User: The target is a bacterial DUF4406 domain-containing protein: MRIYIAGPMTGRSQFNYPAFHQAATLLRAAGHVVINPAENPAPACGSWIGYMRMSVAQVASVDCLVMLPGWPRSKGARIEFILAKLLGLDTYPLKKKGTIPV

The starting binder is a nanobody: QVQLQESGGGLVQPGGSLRLSCAASGFTFSSYNMYWVRQAPEKGLEWVSTIIADGSRTYYADSVKGRFTVSRDNAKNTLYLQMNSLKPEDAAQYYCAKENRPGPYGSTFYRGQGTQVTVSS

The predicted pose of the binder on its target:
């Protein structure tokens, strides 16, 4: 599957990047094509909106979202979740072993 | 064809140090983010470290932060992991991994055969 990882990335001083990288590692090891936003380049404008425009395009390109713990506290993750639901994409919480329902 | 060859593993006492190397060939090494991952027996694959293609940013798992240092030499197509203050829980097969992008968004990864790190008194 093509998977977008959503979760809190700002507001925690970016220390949550390890959670994104760990999730990406487990999902890629399971054979999925993963979009990890912690790997995205900075947008030309450098702004939160620039990051969100990139994320919206990425969400529109995937089969499902995997939601990291704490995602409801993140405005960006909430927007991505709502978009996924409006597009009819499945959303899954990340399991301890990086598994998702097939 | 892509090849990743890990080396530098071995037996070390707790508190010891090892330096792992990963020789890369068959792709433009400097264009790809690189990763260290590890696997202990009967455990899932664990992410250890990431280094961005130009070496400008590095990321570490909380369990190794402050003890391990990832680096790359793009002129020599080599990825390194300096491991200090090793603990028994660090014992694992260590793999370097390359991101593999089958399309315009997202990636999978390709990994080598690994090198064994054993920590015992």
């Amino acid at each position: 599957m093509r998977i977008y990882i959503a979760g809190p990335m700002t507001g925690r001083s970016q220390f949550n990047y390890p959670a994104f990288h760990q999730a990406a590692t487990l999902l890629r090891a399971a054979g999925h094509v993963v979009i990890n936003p912690a790997e995205n380049p900075a947008p030309a404008c450098g702004s939160w909106i620039g990051y969100m425009r990139m994320s919206v395009a990425q969400v529109a390109s995937v089969d499902c979202l995997v939601m990291l713990p704490g995602w409801p506290r993140s405005k960006g993750a909430r927007i991505e979740f709502i978009l996924a639901k409006l597009l009819g994409l499945d959303t899954y919480p990340l399991k301890k072993k990086g598994t998702i329902p097939v | 064809q892509v090849q990743l060859q890990e080396s530098g593993g071995g037996l070390v006492q707790p508190g010891g140090s090892l330096r792992l190397s990963c020789a890369a060939s068959g792709f433009t090494f400097s264009s790809y983010n690189m990763y260290w991952v590890r696997q202990a027996p009967e455990k899932g694959l664990e992410w250890v470290s990431t280094i961005i293609a130009d070496g400008s940013r590095t990321y570490y798992a909380d369990s190794v932060k402050g003890r391990f240092t990832v680096s790359r030499d793009n002129a020599k197509n080599t990825l390194y992991l300096q491991m200090n203050s090793l603990k028994p829980e660090d014992a694992a097969q260590y793999y370097c991994a390359k991101e593999n992008r089958p399309g315009p968004y997202g990636s999978t990864f390709y990994r080598g055969q690994g090198t064994q790190v054993t920590v015992s008194s």

How does it sit on the target?

Advisor: Nothing here is measured; the structures and all effects on binding are computed predictions. Numbering is sequential along each chain, with no antibody scheme.

The binder's framework residues Val37, Leu45 and Trp47 gather around Thr25 on a target helix, and Thr50 and Tyr59 of CDR2 meet the target's His21. In CDR1, Tyr35 hydrogen-bonds to the target's Glu39, which also lies near the binder's Glu99. The rest of CDR3 covers the target's Val33 to Ile35 strand and reaches its Arg2, Arg28 and Gln58.

User: If we introduce S107W, should we expect the binder to improve?

Advisor: No, expect a decline. Ser107 in CDR3 hydrogen-bonds to the target's Arg28 and pairs backbone to backbone with its Val34. With tryptophan, no reliable binding arrangement emerges, perhaps because a large ring cannot fit where the chains run so close.

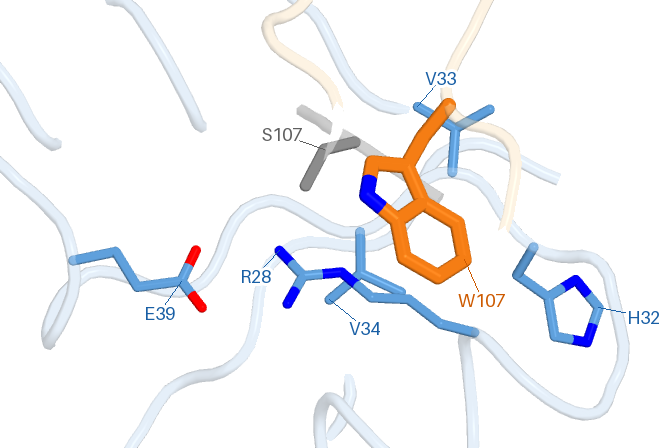
S107W laid onto the earlier pose near target Arg28 and Val34, with the old side chain gray, the new one orange and target residues blue. Only one of the repeated predictions is pictured each time, with dashes for its possible hydrogen bonds; a bond that most other predictions lack is treated as absent in the text.

User: Is Y35R expected to increase affinity for the target?

Advisor: No, a decrease is expected. The binder's Tyr35 hydrogen-bonds to the target's Glu39, and although arginine could in principle pair with that acid, the variant cannot be placed with confidence. Repulsion from the target's nearby Arg28 is one possible cause.

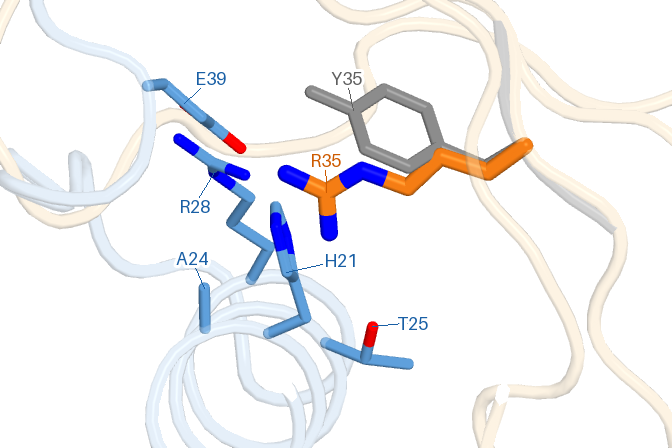
Y35R laid onto the earlier pose, with target His21, Arg28 and Glu39.

User: Would T50S tighten or loosen the grip?

Advisor: Neither, by prediction. Removing a methyl group leaves this CDR2 residue only grazing the target's His21, and the binder's Tyr59 loses its packing there too. A new backbone hydrogen bond from the binder's Pro104 to the target's Gln58 may compensate.

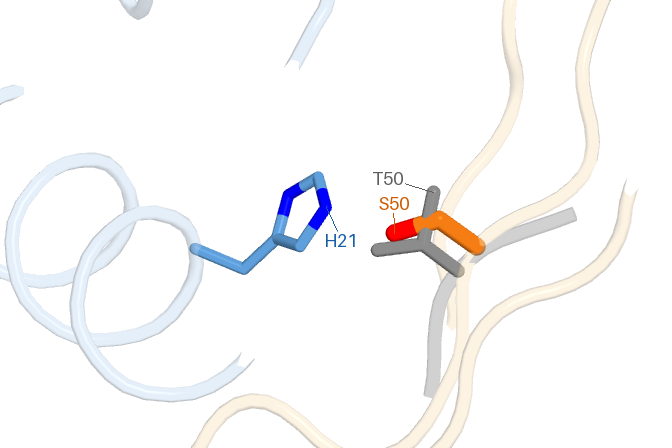
T50S beside target His21.

User: Is complex formation favoured or disfavoured by S107I?

Advisor: Disfavoured, the model predicts. Serine's hydrogen bonds to the target's Arg28 and Val34 give way to an uncertain placement of the binder. Like tryptophan, isoleucine adds bulk and removes the hydroxyl, which suggests that this site needs something small and polar.

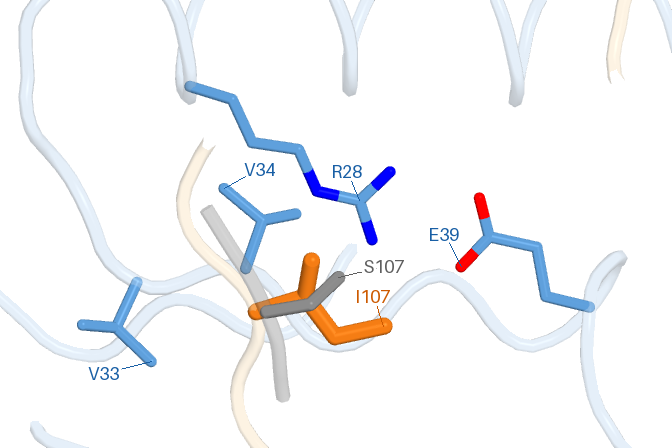
S107I with target Arg28, Val33, Val34 and Glu39.

User: Should P102V be considered a gain-of-binding variant?

Advisor: Yes, the predicted gain is large, and it becomes the baseline. Valine keeps proline's contact with the target's Val33 and adds a backbone hydrogen bond to its Arg2, while the binder's Tyr105 now also rests against target Ala57. Releasing proline's ring constraint plausibly lets CDR3 settle better along the strands.

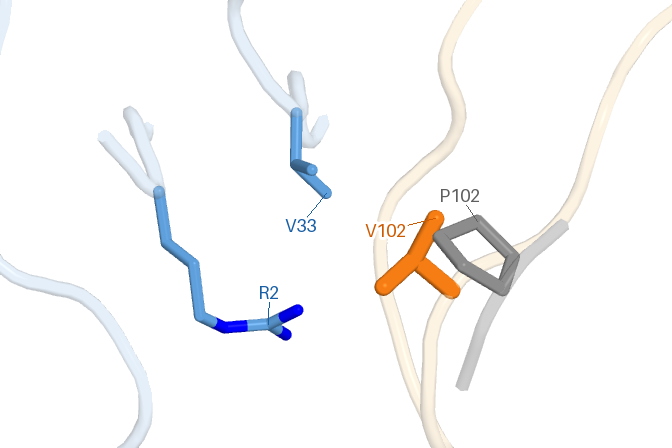
P102V with target Arg2 and Val33.

User: If we introduce D54S, R57S and G106L together, should we expect an improvement?

Advisor: No, expect a decline. In CDR2, position 54 has no lasting target contact either way, while Ser57 gives up arginine's hydrogen bond to the backbone of target Asn40. In CDR3, Gly106 only brushes the target, whereas leucine presses against its Arg2, Val33 and Ile35. The binder's Val102 and Tyr105 both lose their backbone bonds to that arginine. This round cannot assign the decline to any one substitution.

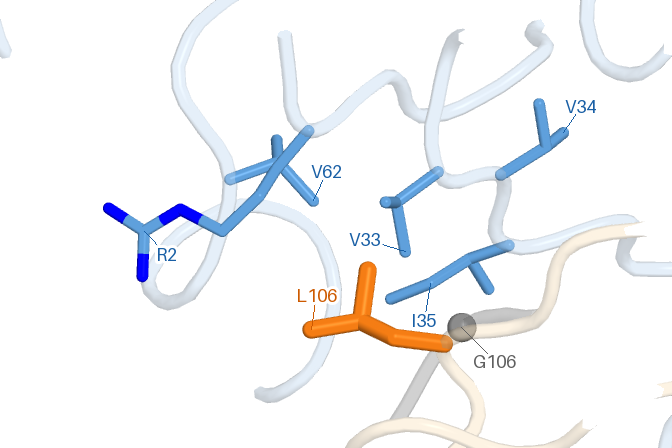
G106L with target Arg2, Val33 and Ile35.

User: Is Y35Q expected to raise affinity?

Advisor: No, no change is expected. Glutamine loses tyrosine's hydrogen bond and packing with the target's Glu39, while the binder's Phe109 picks up a contact with target Ala29. That bond seems dispensable, so its loss alone is unlikely to explain the arginine result.

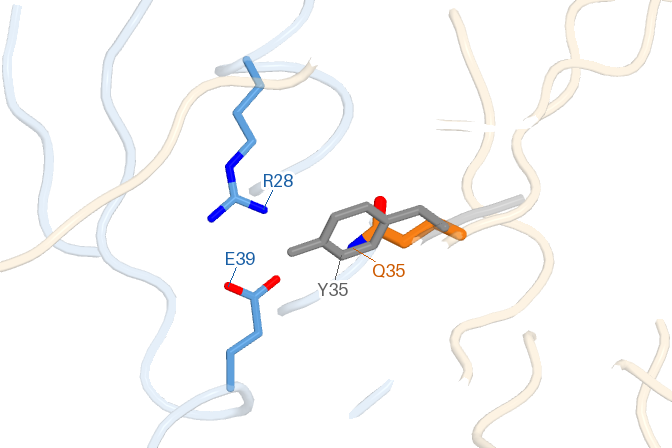
Y35Q near target Arg28 and Glu39.

User: Would G106W alone tighten or loosen the grip?

Advisor: It is predicted to loosen it. Tryptophan covers the target's Arg2, Val33, Ile35 and Ser61, far more than glycine reaches, and the binder's Leu45 gains contact with target Ala29. Yet the binder's Val102 and Tyr105 again lose their backbone bonds to target Arg2. The added bulk probably props the loop out of position.

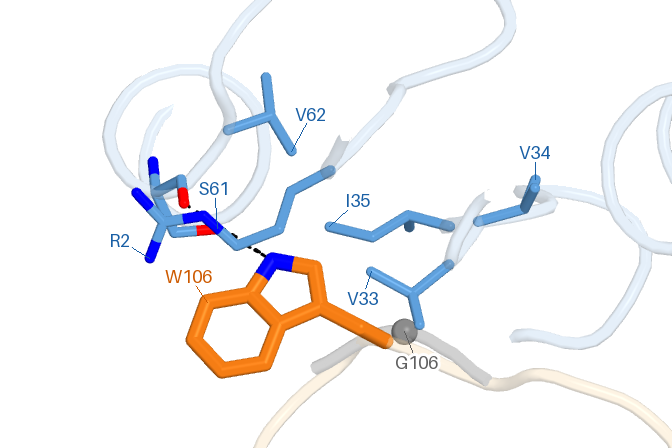
G106W among target Arg2, Val33, Ile35 and Ser61.

User: Does T50I favour or disfavour complex formation?

Advisor: Neither; predicted formation is unaffected. Isoleucine lies against the target's His21 just as threonine does, suggesting that the hydroxyl contributes little here.

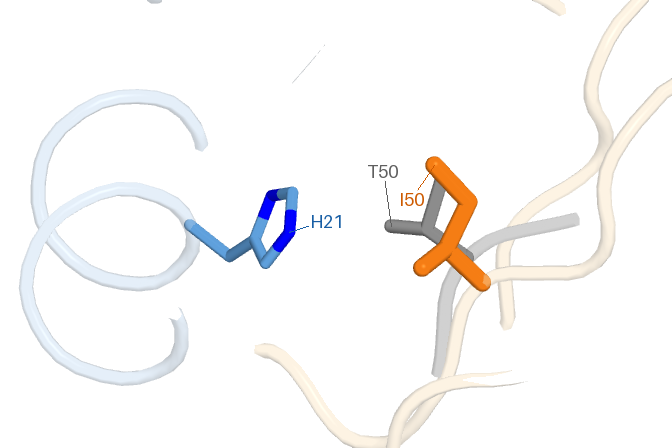
T50I beside target His21.

User: Should Y105F count as a gain-of-binding variant?

Advisor: No, it is modelled as neutral. Phenylalanine keeps this CDR3 position's backbone bond to the target's Arg2 and its packing against target Ile35, Ala57, Gln58 and Ser61. The ring and backbone, which both residues share, appear to do the work.

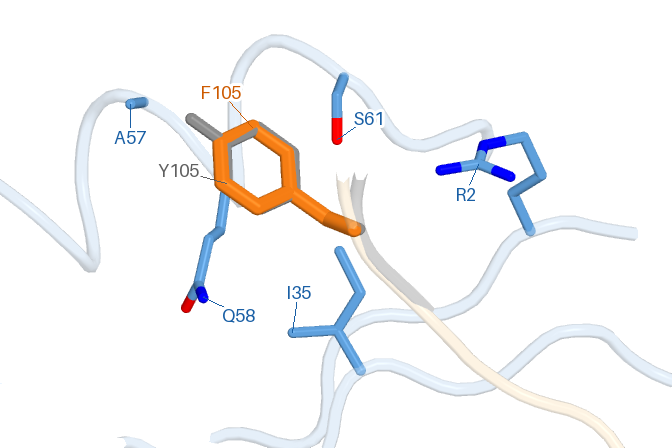
Y105F with target Arg2, Ile35, Ala57, Gln58 and Ser61.

User: If we introduce G106F, should the binder improve?

Advisor: No, expect a decline. Phenylalanine turns glycine's faint contacts into packing against the target's Arg2, Val33, Ile35, Ser61 and Val62, but the backbone bonds from binder Val102 and Tyr105 to target Arg2 disappear. Every bulky replacement here shares that loss, so the extra packing seems a poor trade for a closely seated loop.

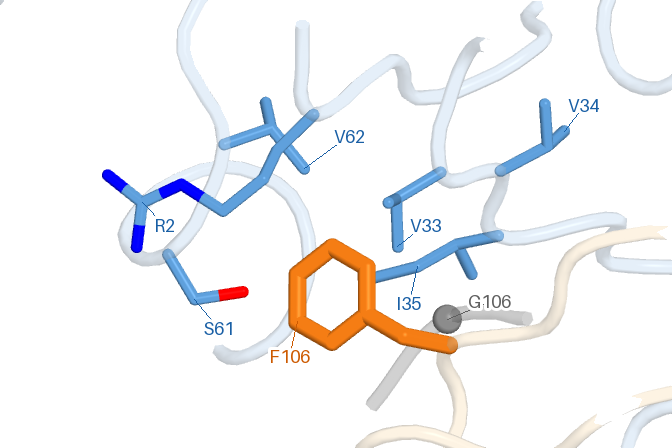
G106F among target Arg2, Val33, Ile35, Ser61 and Val62.

User: Is E99L expected to increase affinity?

Advisor: Yes, an increase is expected, and it joins P102V in the baseline. Glu99 in CDR3 has no stable partner going into this round, and in the starting design it sits near the like charge of target Glu39. Leucine nestles against the target's Arg28 and Glu39, and the binder's Leu45 gains contact with target Ala29. Charged residues have nonpolar stems, so leucine may benefit both from touching those and from removing an unhelpful charge.

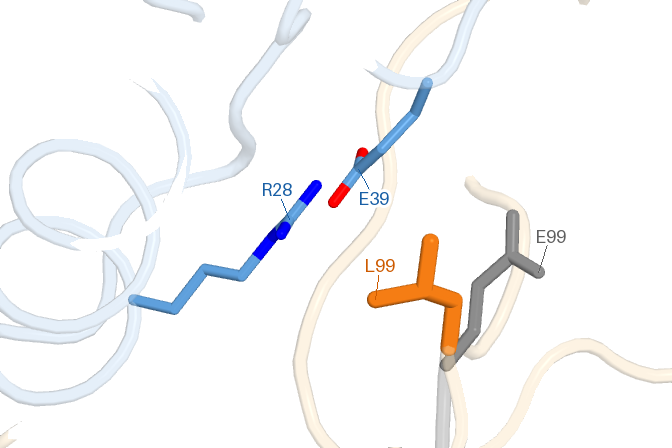
E99L with target Arg28 and Glu39.

User: Would Y59D tighten or loosen the grip?

Advisor: Likely neither, according to the model. The binder's Tyr59 leans on the target's Tyr17, while aspartate merely skims target Gln14 and His21. The contacts do not explain why losing the ring costs so little.

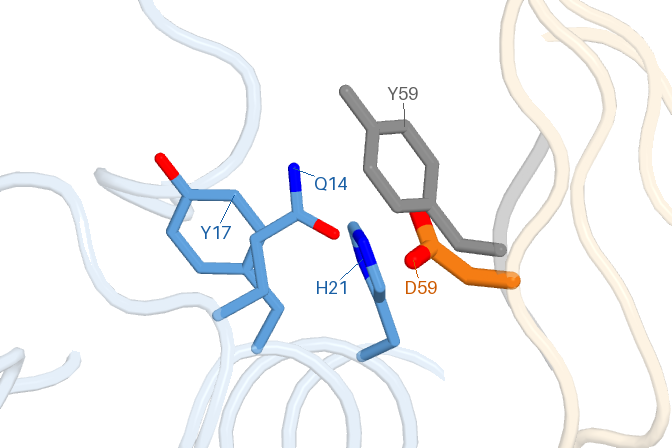
Y59D near target Gln14, Tyr17 and His21.

User: Is complex formation favoured or disfavoured by Y59I, G103E and F109L together?

Advisor: Favoured, by prediction, and all three enter the baseline. Ile59 contacts the target's His21 as well as its Tyr17. In CDR3, Glu103 just reaches target Arg2, where glycine has no regular contact, and Leu109 keeps phenylalanine's contact with target Arg28 but not with Thr25. The gain comes despite losing the hydrogen bonds from binder Tyr35 to target Glu39 and from binder Val102 to target Arg2. Better nonpolar fit or charge attraction could contribute, but no single substitution can take the credit.

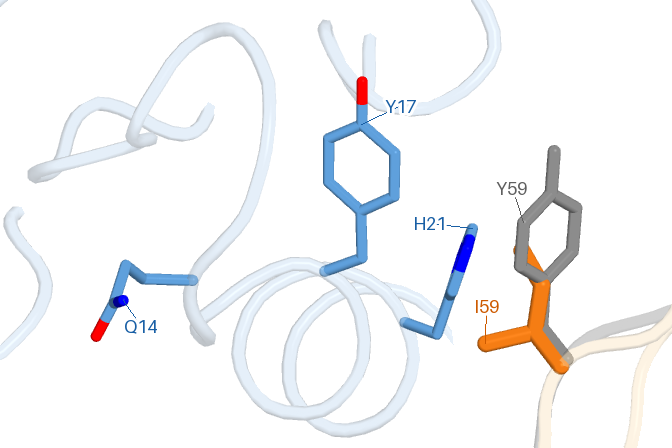
Y59I near target Gln14, Tyr17 and His21.

User: Should P104S be considered a gain-of-binding variant?

Advisor: No, it is predicted to lose binding. Pro104 in CDR3 lightly touches the target's Arg2 and Ser61, serine holds no contact, and the binder's Val37 comes away from target Thr25. With so little direct contact, proline's value may lie in shaping the loop.

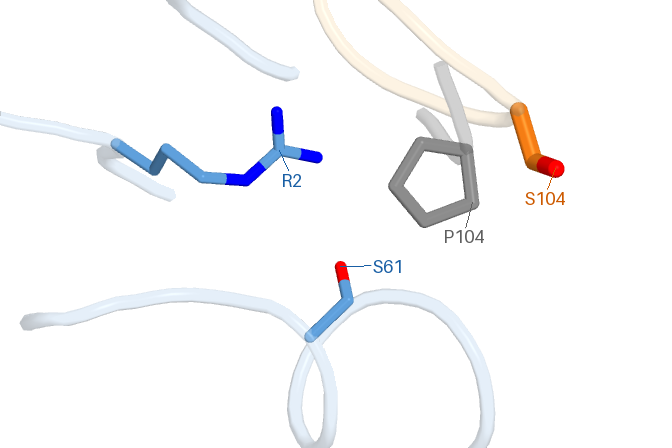
P104S with target Arg2 and Ser61.

User: If we introduce E103K, should we expect an improvement?

Advisor: No, expect no meaningful change. Glutamate's marginal contact with the target's Arg2 is gone, and lysine finds no steady partner. Since reversing the charge is tolerated, attraction at this position probably does not explain the earlier combined gain.

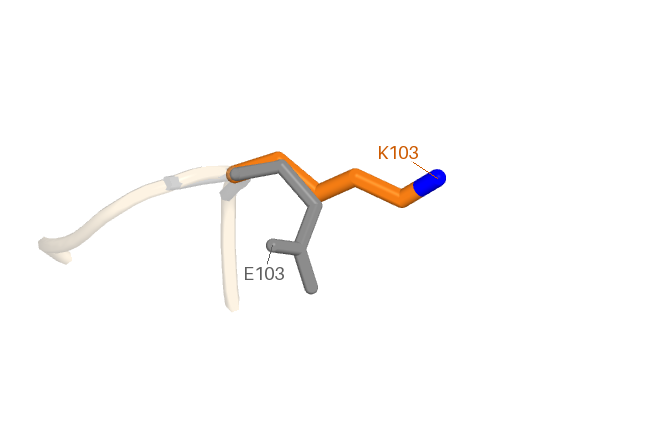
E103K, with no target residue close enough to be drawn.

User: Is I59L expected to increase affinity?

Advisor: No, it is expected to stay about the same. Leucine touches the target's Tyr17 and His21 more lightly than isoleucine does. Together with the aspartate result, this suggests a forgiving position.

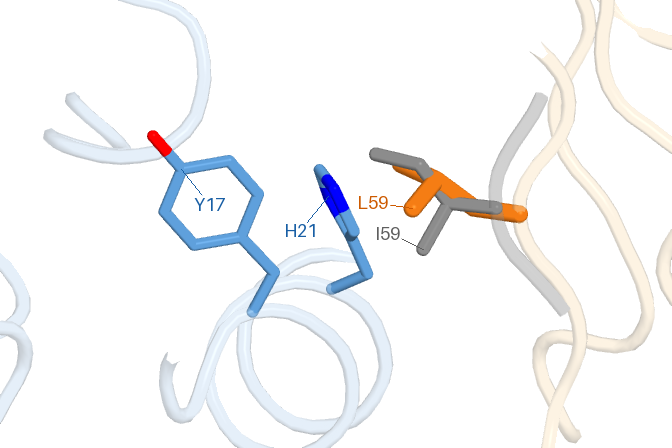
I59L beside target Tyr17 and His21.

User: Would T50W tighten or loosen the grip?

Advisor: Neither is predicted. Threonine hardly reaches the target's His21 in this baseline, and tryptophan does no more despite its size. The binder's Tyr35 regains its hydrogen bond to target Glu39, with no evident benefit.

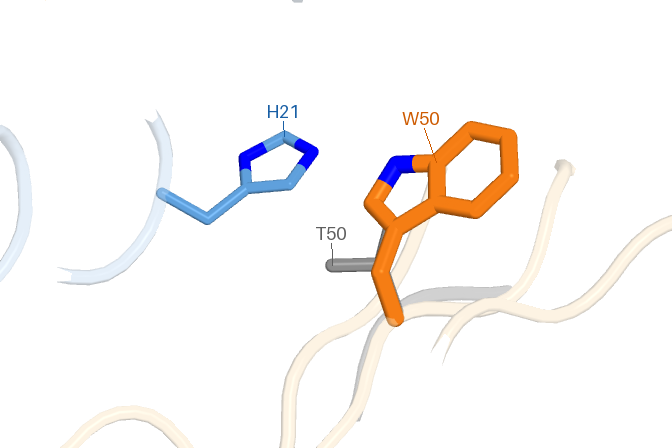
T50W beside target His21.

User: Which design comes out best overall?

Advisor: The one carrying Y59I, E99L, P102V, G103E and F109L is predicted to bind far better than the start, with a confidently modelled interface: QVQLQESGGGLVQPGGSLRLSCAASGFTFSSYNMYWVRQAPEKGLEWVSTIIADGSRTIYADSVKGRFTVSRDNAKNTLYLQMNSLKPEDAAQYYCAKLNRVEPYGSTLYRGQGTQVTVSS

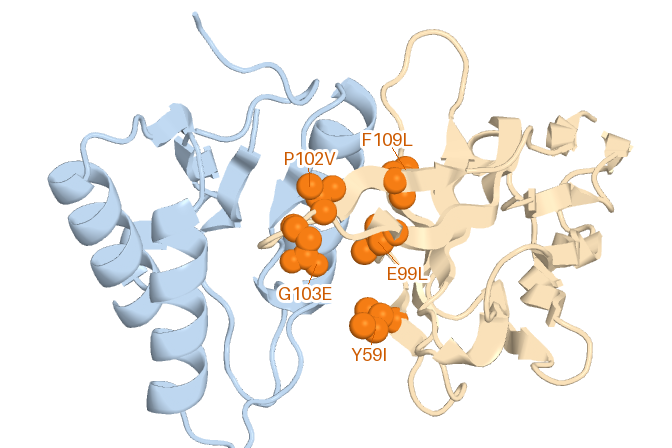
The whole final complex, with the target pale blue, the binder pale orange and side chains that differ from the start as orange spheres.

User: What does this target want from a binder?

Advisor: The predictions favour a CDR3 seated closely along the target's Val33 to Ile35 strand. On the binder, that means valine rather than proline at 102, proline at 104, an aromatic ring at 105, glycine at 106 and a small, polar serine at 107. They also favour leucine over glutamate at 99, lying with the binder's Leu109 against the target's Arg28.

The binder's nonpolar Val37, Leu45 and Trp47 cover the target helix around Thr25, though no substitution tests them. Binder positions 50, 59 and 103 tolerate varied side chains, and 35 accepts glutamine as well as tyrosine.

The predictions argue against bulk at binder positions 106 and 107, arginine at 35 and serine at 104. Extra contact seems to help only when it leaves the loop's fit against the strand intact.